Shaping a minibinder against a MarR family protein

The surface this binder covers, on a MarR family protein from Tsukamurella tyrosinosolvens, combines helices and loops, with a tryptophan and several aliphatic side chains lying among charged ones.

Target sequence: MARPDRGLRRLRLLVEVETRLWKGLEDRLADAGLPRLGSVETMNVIASGRQVRPLDVATALVITPGAATKIIERLVQARMLERVASTDDRRSHTLRLTDRGESALADSSDLADKYFAEHWPADERFDAFLAAYRNRLLDR

Starting minibinder, 68 residues: MSAKERAKELLKQLDEALDDPEKFEELAEEFREAAAEARGEGDDDDDDEDIDKYFHQILRSYKFARGR

The two are predicted to dock like this:
């Protein structure tokens, strides 16, 4: 290239890094017989919140309500999630991890920690930089 | 049916095809064509912004919800 296209190159680099990390972690989860990464992220949202509803999952993961429903149904069928009637809600049920779901999430989280220890910069200043940058983007 | 209305209908079909990679990719190509045509029809940015936001959600949804 006679002149670098700095903006588009930065975007493409970010997309490529994310795509490769996602695929690498997916492959490790599959090899270990653990749920797909989208299911793991869904369980993580549910474990991290209180009285989490399907729409809260869709919002947190930035996916459609239909996709959230589809993932949740798979996890219920796999006995990793269950629906619980809310005591203070107007019309909806909340989601809870089963003991099986808690174990799968814990194992998946441990595997992810090992994966990122191998494939993440070993400088905690990088994490702080990414968090600050994300917060700047959220303010806009 | 306008190109914008066709693009919106294709988004609904994409959201329904998350488990079918062959159909999803076909619909995604049709969406890109409809969206490009819609941009040529006018400058109502509010609807265009909603269409783009929904498409991005569908692409993330495809990544998250894809089956075996």
């Amino acid at each position: 290239m006679a002149r670098p296209d700095r903006g588009l190159r930065r975007l493409r680099l970010l997309v490529e890094v994310e795509t490769r990390l996602w695929k690498g972690l997916e492959d490790r989860l599959a090899d270990a017989g653990l749920p797909r990464l989208g299911s793991v992220e869904t369980m993580n949202v549910i474990a991290s919140g209180r009285q989490v509803r399907p729409l809260d999952v869709a919002t947190a993961l930035v996916i459609t309500p239909g996709a959230a429903t589809k993932i949740i149904e798979r996890l219920v069928q796999a006995r990793m999630l269950e629906r619980v009637a809310s005591t203070d809600d107007r019309r909806s049920h909340t989601l809870r991890l089963t003991d099986r779901g808690e174990s799968a999430l814990a194992d998946s989280s441990d595997l992810a920690d090992k994966y990122f220890a191998e494939h993440w910069p070993a400088d905690e200043r990088f994490d702080a930089f990414l968090a600050a940058y994300r917060n700047r983007l959220l303010d806009r | 049916m306008s190109a914008k209305e066709r693009a919106k209908e294709l988004l609904k079909q994409l959201d329904e095809a998350l488990d079918d990679p062959e159909k999803f990719e076909e619909l995604a190509e049709e969406f890109r064509e409809a969206a490009a045509e819609a941009r040529g029809e006018g400058d109502d940015d509010d609807d265009d912004e909603d269409i783009d936001k929904y498409f991005h959600q569908i692409l993330r949804s495809y990544k998250f919800a894809r089956g075996r």

Every structure and binding effect here comes from computation, and none is an experimental finding. The binder meets the target mainly through helix 3, assisted by helix 1 and the following loop. Each mutant changes the running best binder, initially the starting design.

Q: What does L18I/I58F/S61D/A65Q do?

A: It comes out far behind in the prediction, with no reliable placement. Originally, binder Ser61 hydrogen-bonds to the backbone of target Thr64, and binder Ala65 rests against target Ala67 and Ile71. Larger polar replacements may fit poorly, though the other changes could contribute.

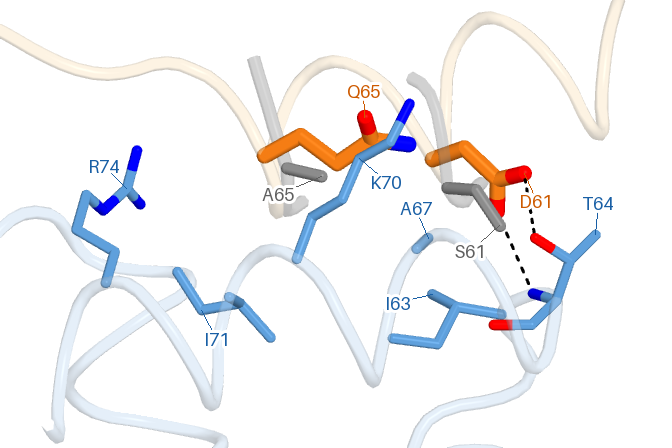
A65Q/S61D near target Thr64 and Ile71, with old side chains gray, new ones orange and target residues blue. The close-ups each come from a single predicted structure, whose polar contacts are dashed; the text counts only contacts that most of the models share.

Q: How about Y54L/S61Y/A65K, all on helix 3?

A: Predicted binding is far weaker, and the pose is uncertain. Tyrosine may crowd the serine's site, while lysine would bring positive charge near target Lys70 and Arg74.

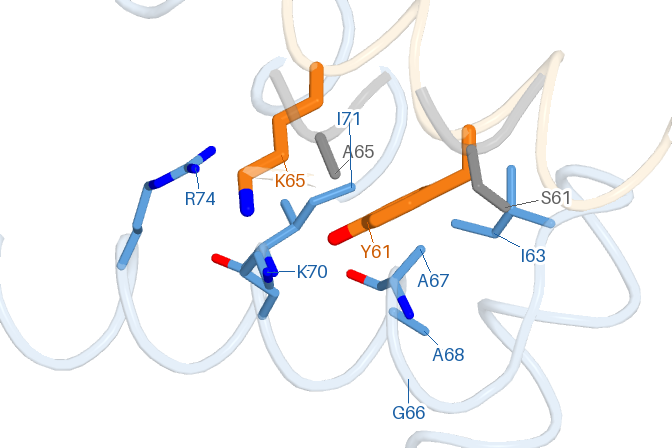
A65K/S61Y overlaid on the earlier pose, near target Ile63, Lys70 and Arg74.

Q: What if D15A/R60Q/R68L removes three charges?

A: This is expected to hurt greatly, leaving no dependable pose. In the running best, binder Asp15 hydrogen-bonds to target Thr64, and binder Arg60 to the backbone of target Leu61 and Val62. Losing either anchor could be responsible.

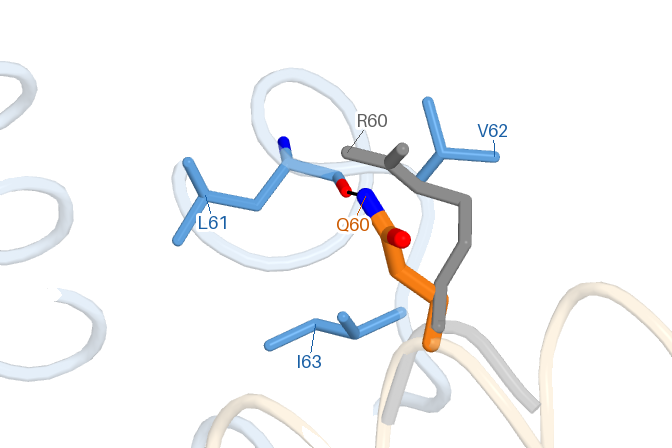
R60Q beside target Leu61, Val62 and Ile63.

Q: Where does L14M/F64Y/R66T land?

A: It comes out ahead in the prediction and becomes the running best. Binder Tyr64, like the phenylalanine, nestles among target Trp22, Gly38, Glu41, Leu61 and Ile63; position 14 makes no lasting contact. Binder Thr66 keeps the backbone hydrogen bond to target Arg36 without a competing positive charge, plausibly relieving repulsion.

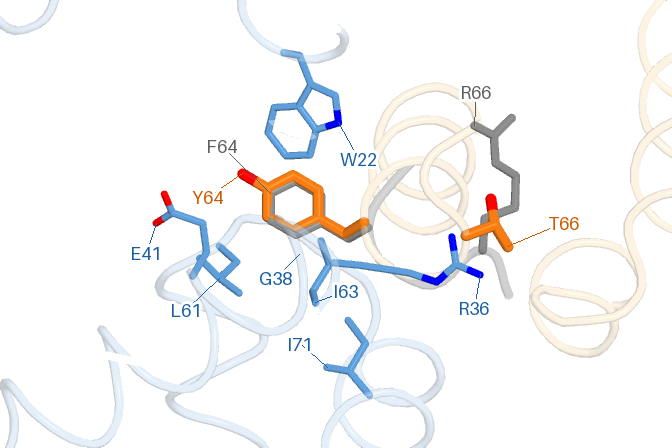
F64Y/R66T with target Trp22, Arg36 and Glu41.

Q: What comes of lengthening a loop side chain with D19E?

A: Predicted binding is essentially unchanged, so the running best stays. The acid's salt bridge moves from target Lys70 to Arg74, and binder Leu18 loses contact with that lysine, apparently an even trade.

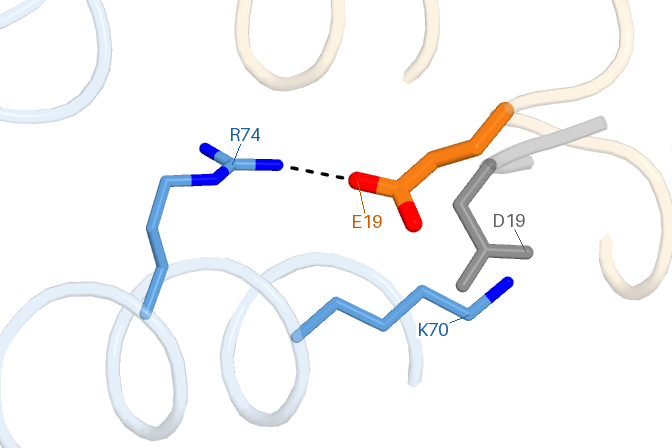
D19E with target Lys70 and Arg74.

Q: And D19E/Q57K/R60L/Y64L?

A: This mutant is predicted to diminish binding sharply. The salt bridge shifts as before. Binder Lys57 and Leu60 still touch the target loop but lose their predecessors' hydrogen bonds to target backbone, while binder Leu64 no longer reaches target Glu41. Packing alone seems a poor substitute.

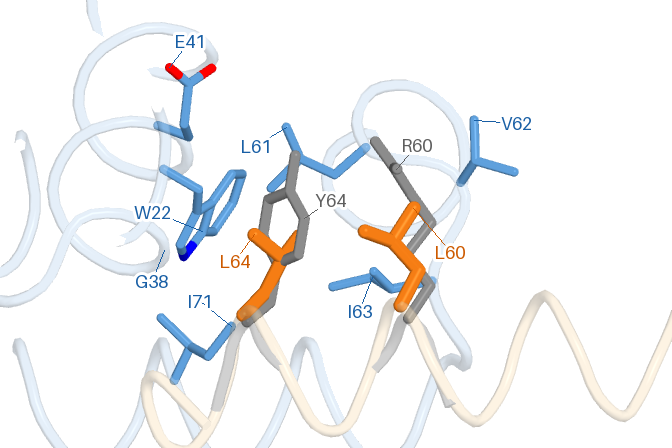
Y64L/R60L near target Trp22, Glu41 and Val62.

Q: How does Q57N/R60V/K63V/T66D fare?

A: It falls far behind in the prediction and cannot be placed reliably. Valines can reproduce neither binder Arg60's hydrogen bonds nor binder Lys63's salt bridge with target Glu18, which may explain the drop.

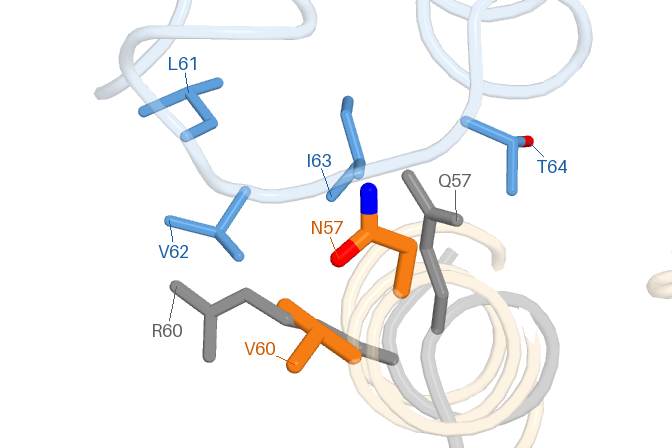
R60V/Q57N along target Leu61 to Thr64.

Q: What should we expect from D15R/R60K/Y64F?

A: Much weaker predicted binding, with no settled pose. Arginine reverses the charge of the helix 1 residue bonded to target Thr64, and lysine at 60 may span the target backbone less well than arginine's broad, hydrogen-donating tip.

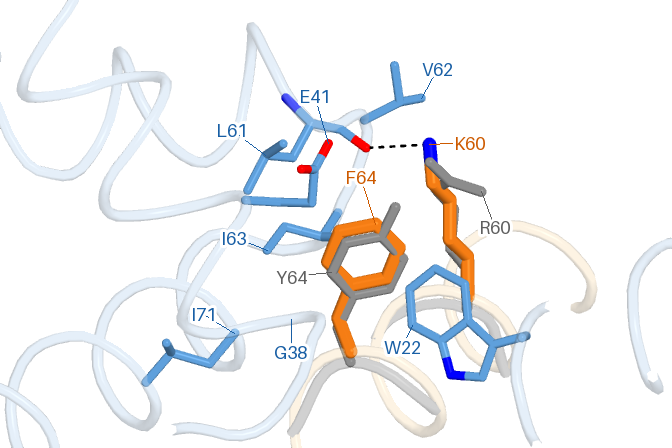
Y64F/R60K near target Trp22, Leu61 and Val62.

Q: What about the conservative set Q57N/I58L/Y64F?

A: It is expected to hurt badly, and its placement is unclear. Shortening binder Gln57 may cost its contacts with target Ile63 and Thr64, but the old contacts do not readily explain so large a loss.

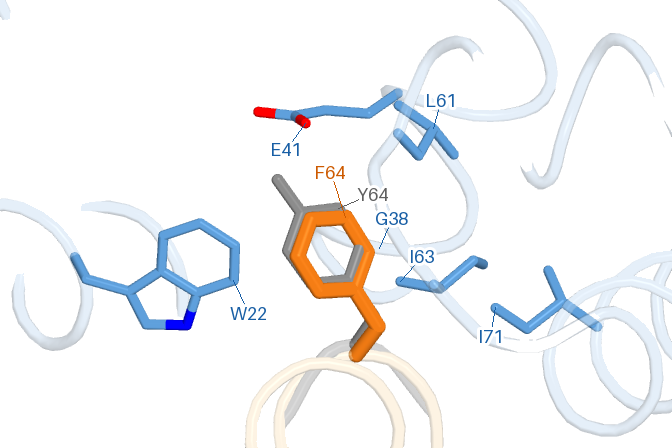
Y64F among target Trp22, Glu41 and Ile63.

Q: What happens with A65L alone, on helix 3?

A: The change is predicted to boost binding and joins the running best. Binder Leu65 retains the backbone hydrogen bond to target Arg74 and adds packing against target Lys70 and Ile71, although binder Leu18 loses that lysine. Leucine probably covers nonpolar surface better than alanine's lone methyl.

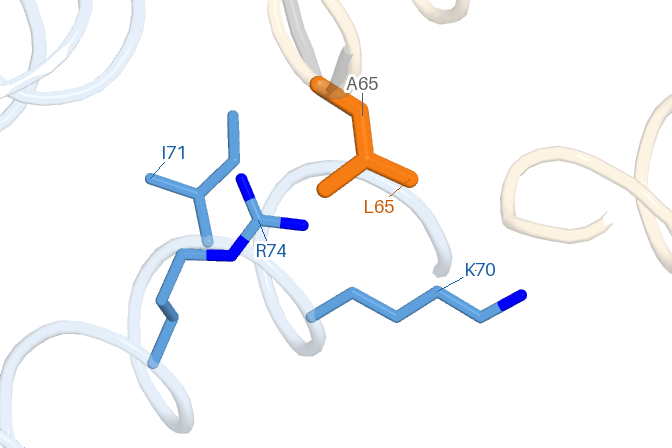
A65L with target Lys70, Ile71 and Arg74.

Q: Suppose T66R restores the original arginine?

A: Predicted binding is weaker, so threonine stays. The backbone hydrogen bond to target Arg36 disappears, though binder Leu65 gains contact with target Ala67. This isolated change supports the idea that positive charge is unwelcome beside the target's arginine.

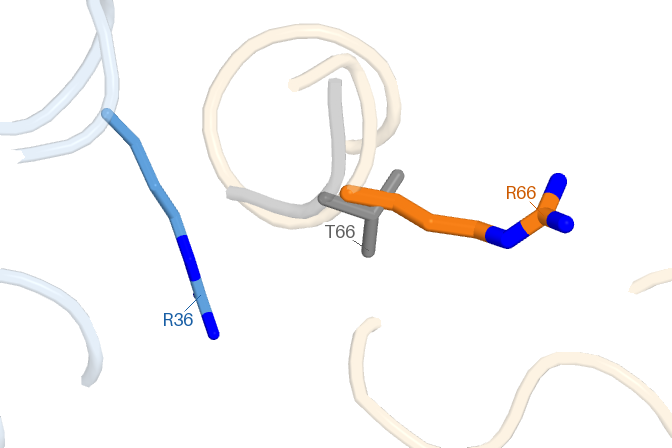
T66R beside target Arg36.

Q: How does D15Q/E16Y/Y54K/S61Q compare?

A: The mutant comes out far behind in the prediction, lacking a trustworthy pose. Binder positions 16 and 54 only graze the target beforehand, so suspicion falls more on replacing binder Asp15 and Ser61, both hydrogen-bonded to target Thr64.

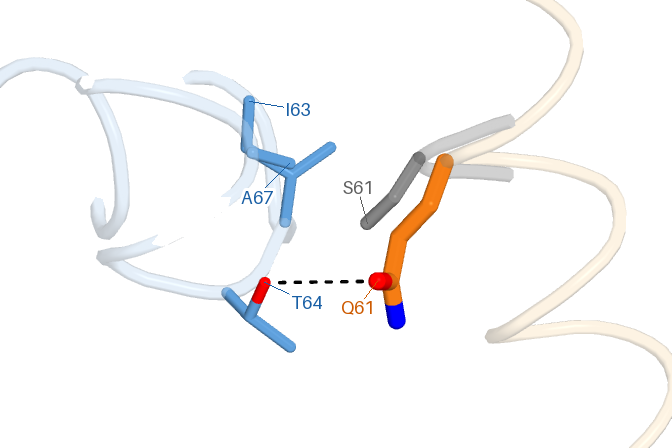
S61Q near target Ile63, Thr64 and Ala67.

Q: What does G40A/D48L/Q57K bring?

A: The prediction is about level, and nothing is carried forward. Binder positions 40 and 48 make no lasting target contact. Binder Lys57 gives up the hydrogen bond to target Ile63's backbone but adds packing on target Val62, perhaps compensating with its long carbon chain.

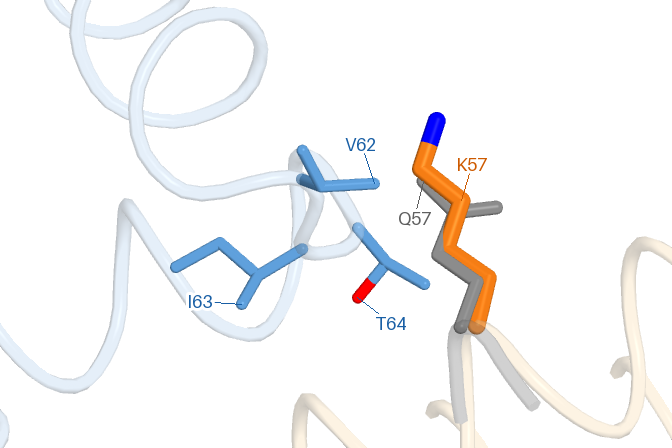
Q57K against target Val62, Ile63 and Thr64.

Q: And E16T/Y54H/R60Y/K63E?

A: These changes are predicted to diminish binding greatly, leaving the pose unresolved. Glutamate at 63 would face target Glu18 with like charge where lysine forms a salt bridge, and tyrosine probably cannot copy binder Arg60's hold on the target backbone.

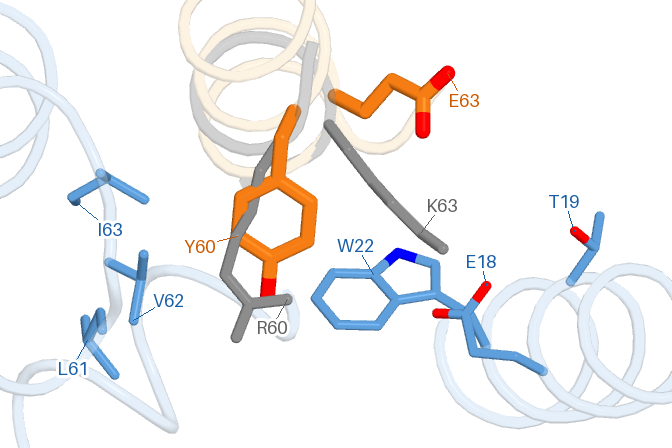
R60Y/K63E near target Glu18, Trp22 and Val62.

Q: Where does E16D/L18Y/S61A/L65F end up?

A: Far behind in the prediction, without a clear placement. Alanine removes binder Ser61's hydrogen-bonding hydroxyl, and aromatic rings may be too bulky where the binder's leucines meet target Ala67, Lys70 and Ile71.

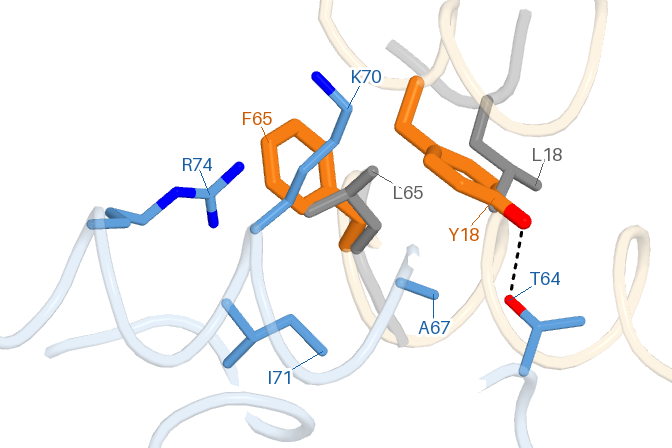
L65F/L18Y near target Ala67, Lys70 and Ile71.

Q: What follows from K23R/D43T/Q57K/Y64F?

A: Predicted binding holds about steady, and the running best stands. Binder positions 23 and 43 lie off the interface, and binder Lys57 again reaches target Val62. Phenylalanine keeps all of tyrosine's partners, suggesting that the ring matters more than its hydroxyl.

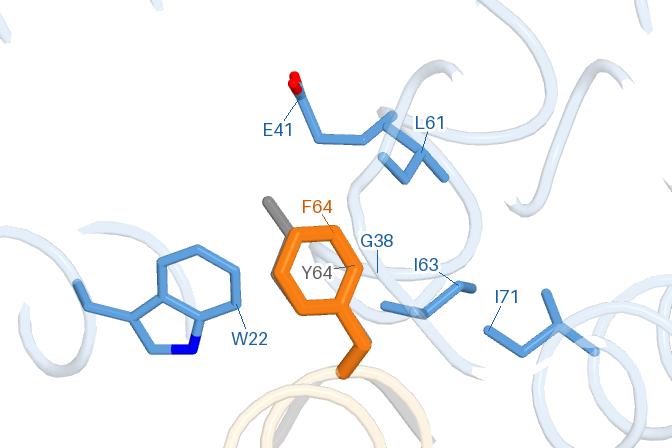
Y64F with target Trp22, Gly38 and Glu41.

Q: How about S61V/K63W/T66D on helix 3?

A: It is expected to hurt severely, and no firm pose emerges. Valine lacks the serine hydroxyl that meets target Thr64, and tryptophan cannot form a salt bridge with target Glu18. Either loss may matter, and the aspartate's role is unresolved.

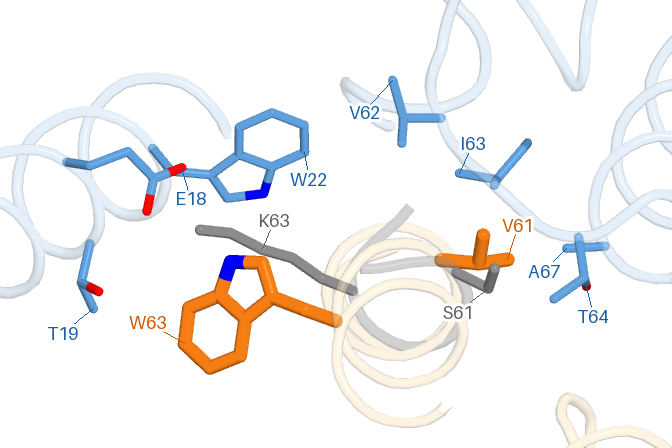
S61V/K63W overlaid on the earlier pose, near target Glu18, Trp22 and Thr64.

Q: What does D19E/E25R/Y54E/Q57K do?

A: It is expected to help and becomes the running best. Binder Glu19 pairs with target Arg74, binder Lys57 lies along target Val62, Ile63 and Thr64, and binder Arg60 gains packing on target Ile63. Binder Arg25 makes no lasting contact, and position 54 still only brushes target Thr64. Since D19E and Q57K each appear in level mutants earlier, no single change can take the credit.

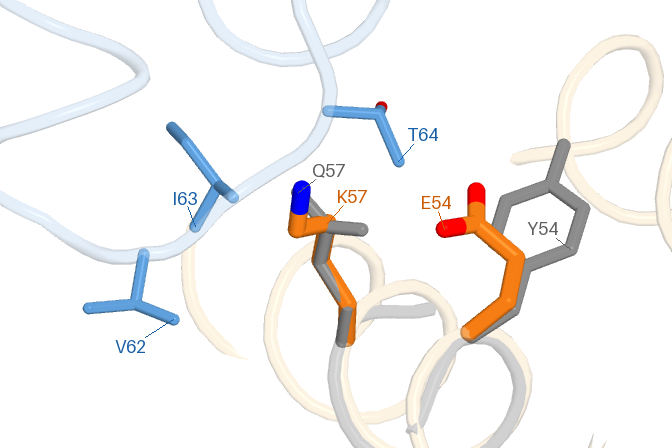
Q57K/Y54E beside target Val62, Ile63 and Thr64.

Q: How does K57Q/I58L/S61A/G67D fare?

A: Predicted binding is far weaker, with an uncertain pose, so it is set aside. Glutamine at 57 is tolerated in earlier designs, and binder positions 58 and 67 hardly meet the target. Losing binder Ser61's hydrogen bond is therefore a plausible cause.

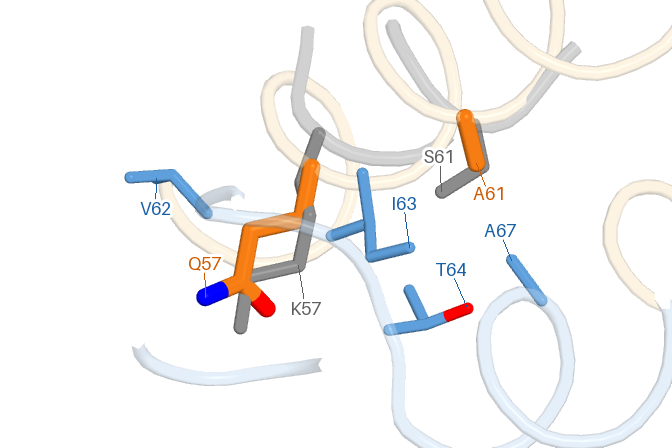
K57Q/S61A near target Val62, Ile63 and Thr64.

The overall best carries L14M/D19E/E25R/Y54E/Q57K/F64Y/A65L/R66T and comes out far ahead of the start in the prediction, with a confidently modelled interface.

Final sequence: MSAKERAKELLKQMDEALEDPEKFRELAEEFREAAAEARGEGDDDDDDEDIDKEFHKILRSYKYLTGR

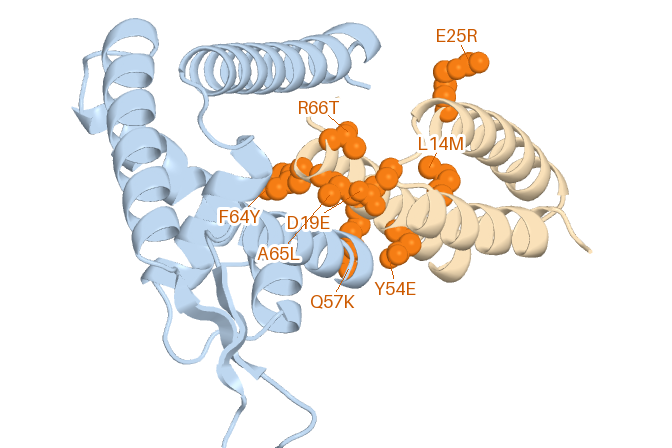
The final complex, with the target pale blue, the binder pale orange and side chains that differ from the start as orange spheres.

What, then, does this target want? On binder helix 3, the predictions favor an aromatic ring at 64 against the target's Trp22 patch, leucine at 65 against target Lys70 and Ile71, and threonine over arginine at 66 beside target Arg36. The latter two preferences rest on isolated changes.

Along target Leu61 to Thr64, the favored binders combine hydrogen bonds with packing, using Asp15, Arg60, a small Ser61, and lysine or glutamine at 57. Around these, binder Lys63 pairs with target Glu18, binder Leu18 covers target Ala67, and an acid at 19 meets target Lys70 or Arg74. The predictions argue against facing like charges and against replacing binder Asp15, Arg60, Ser61 or Lys63. Every mutant altering one of those four falls far behind, though always with other changes alongside.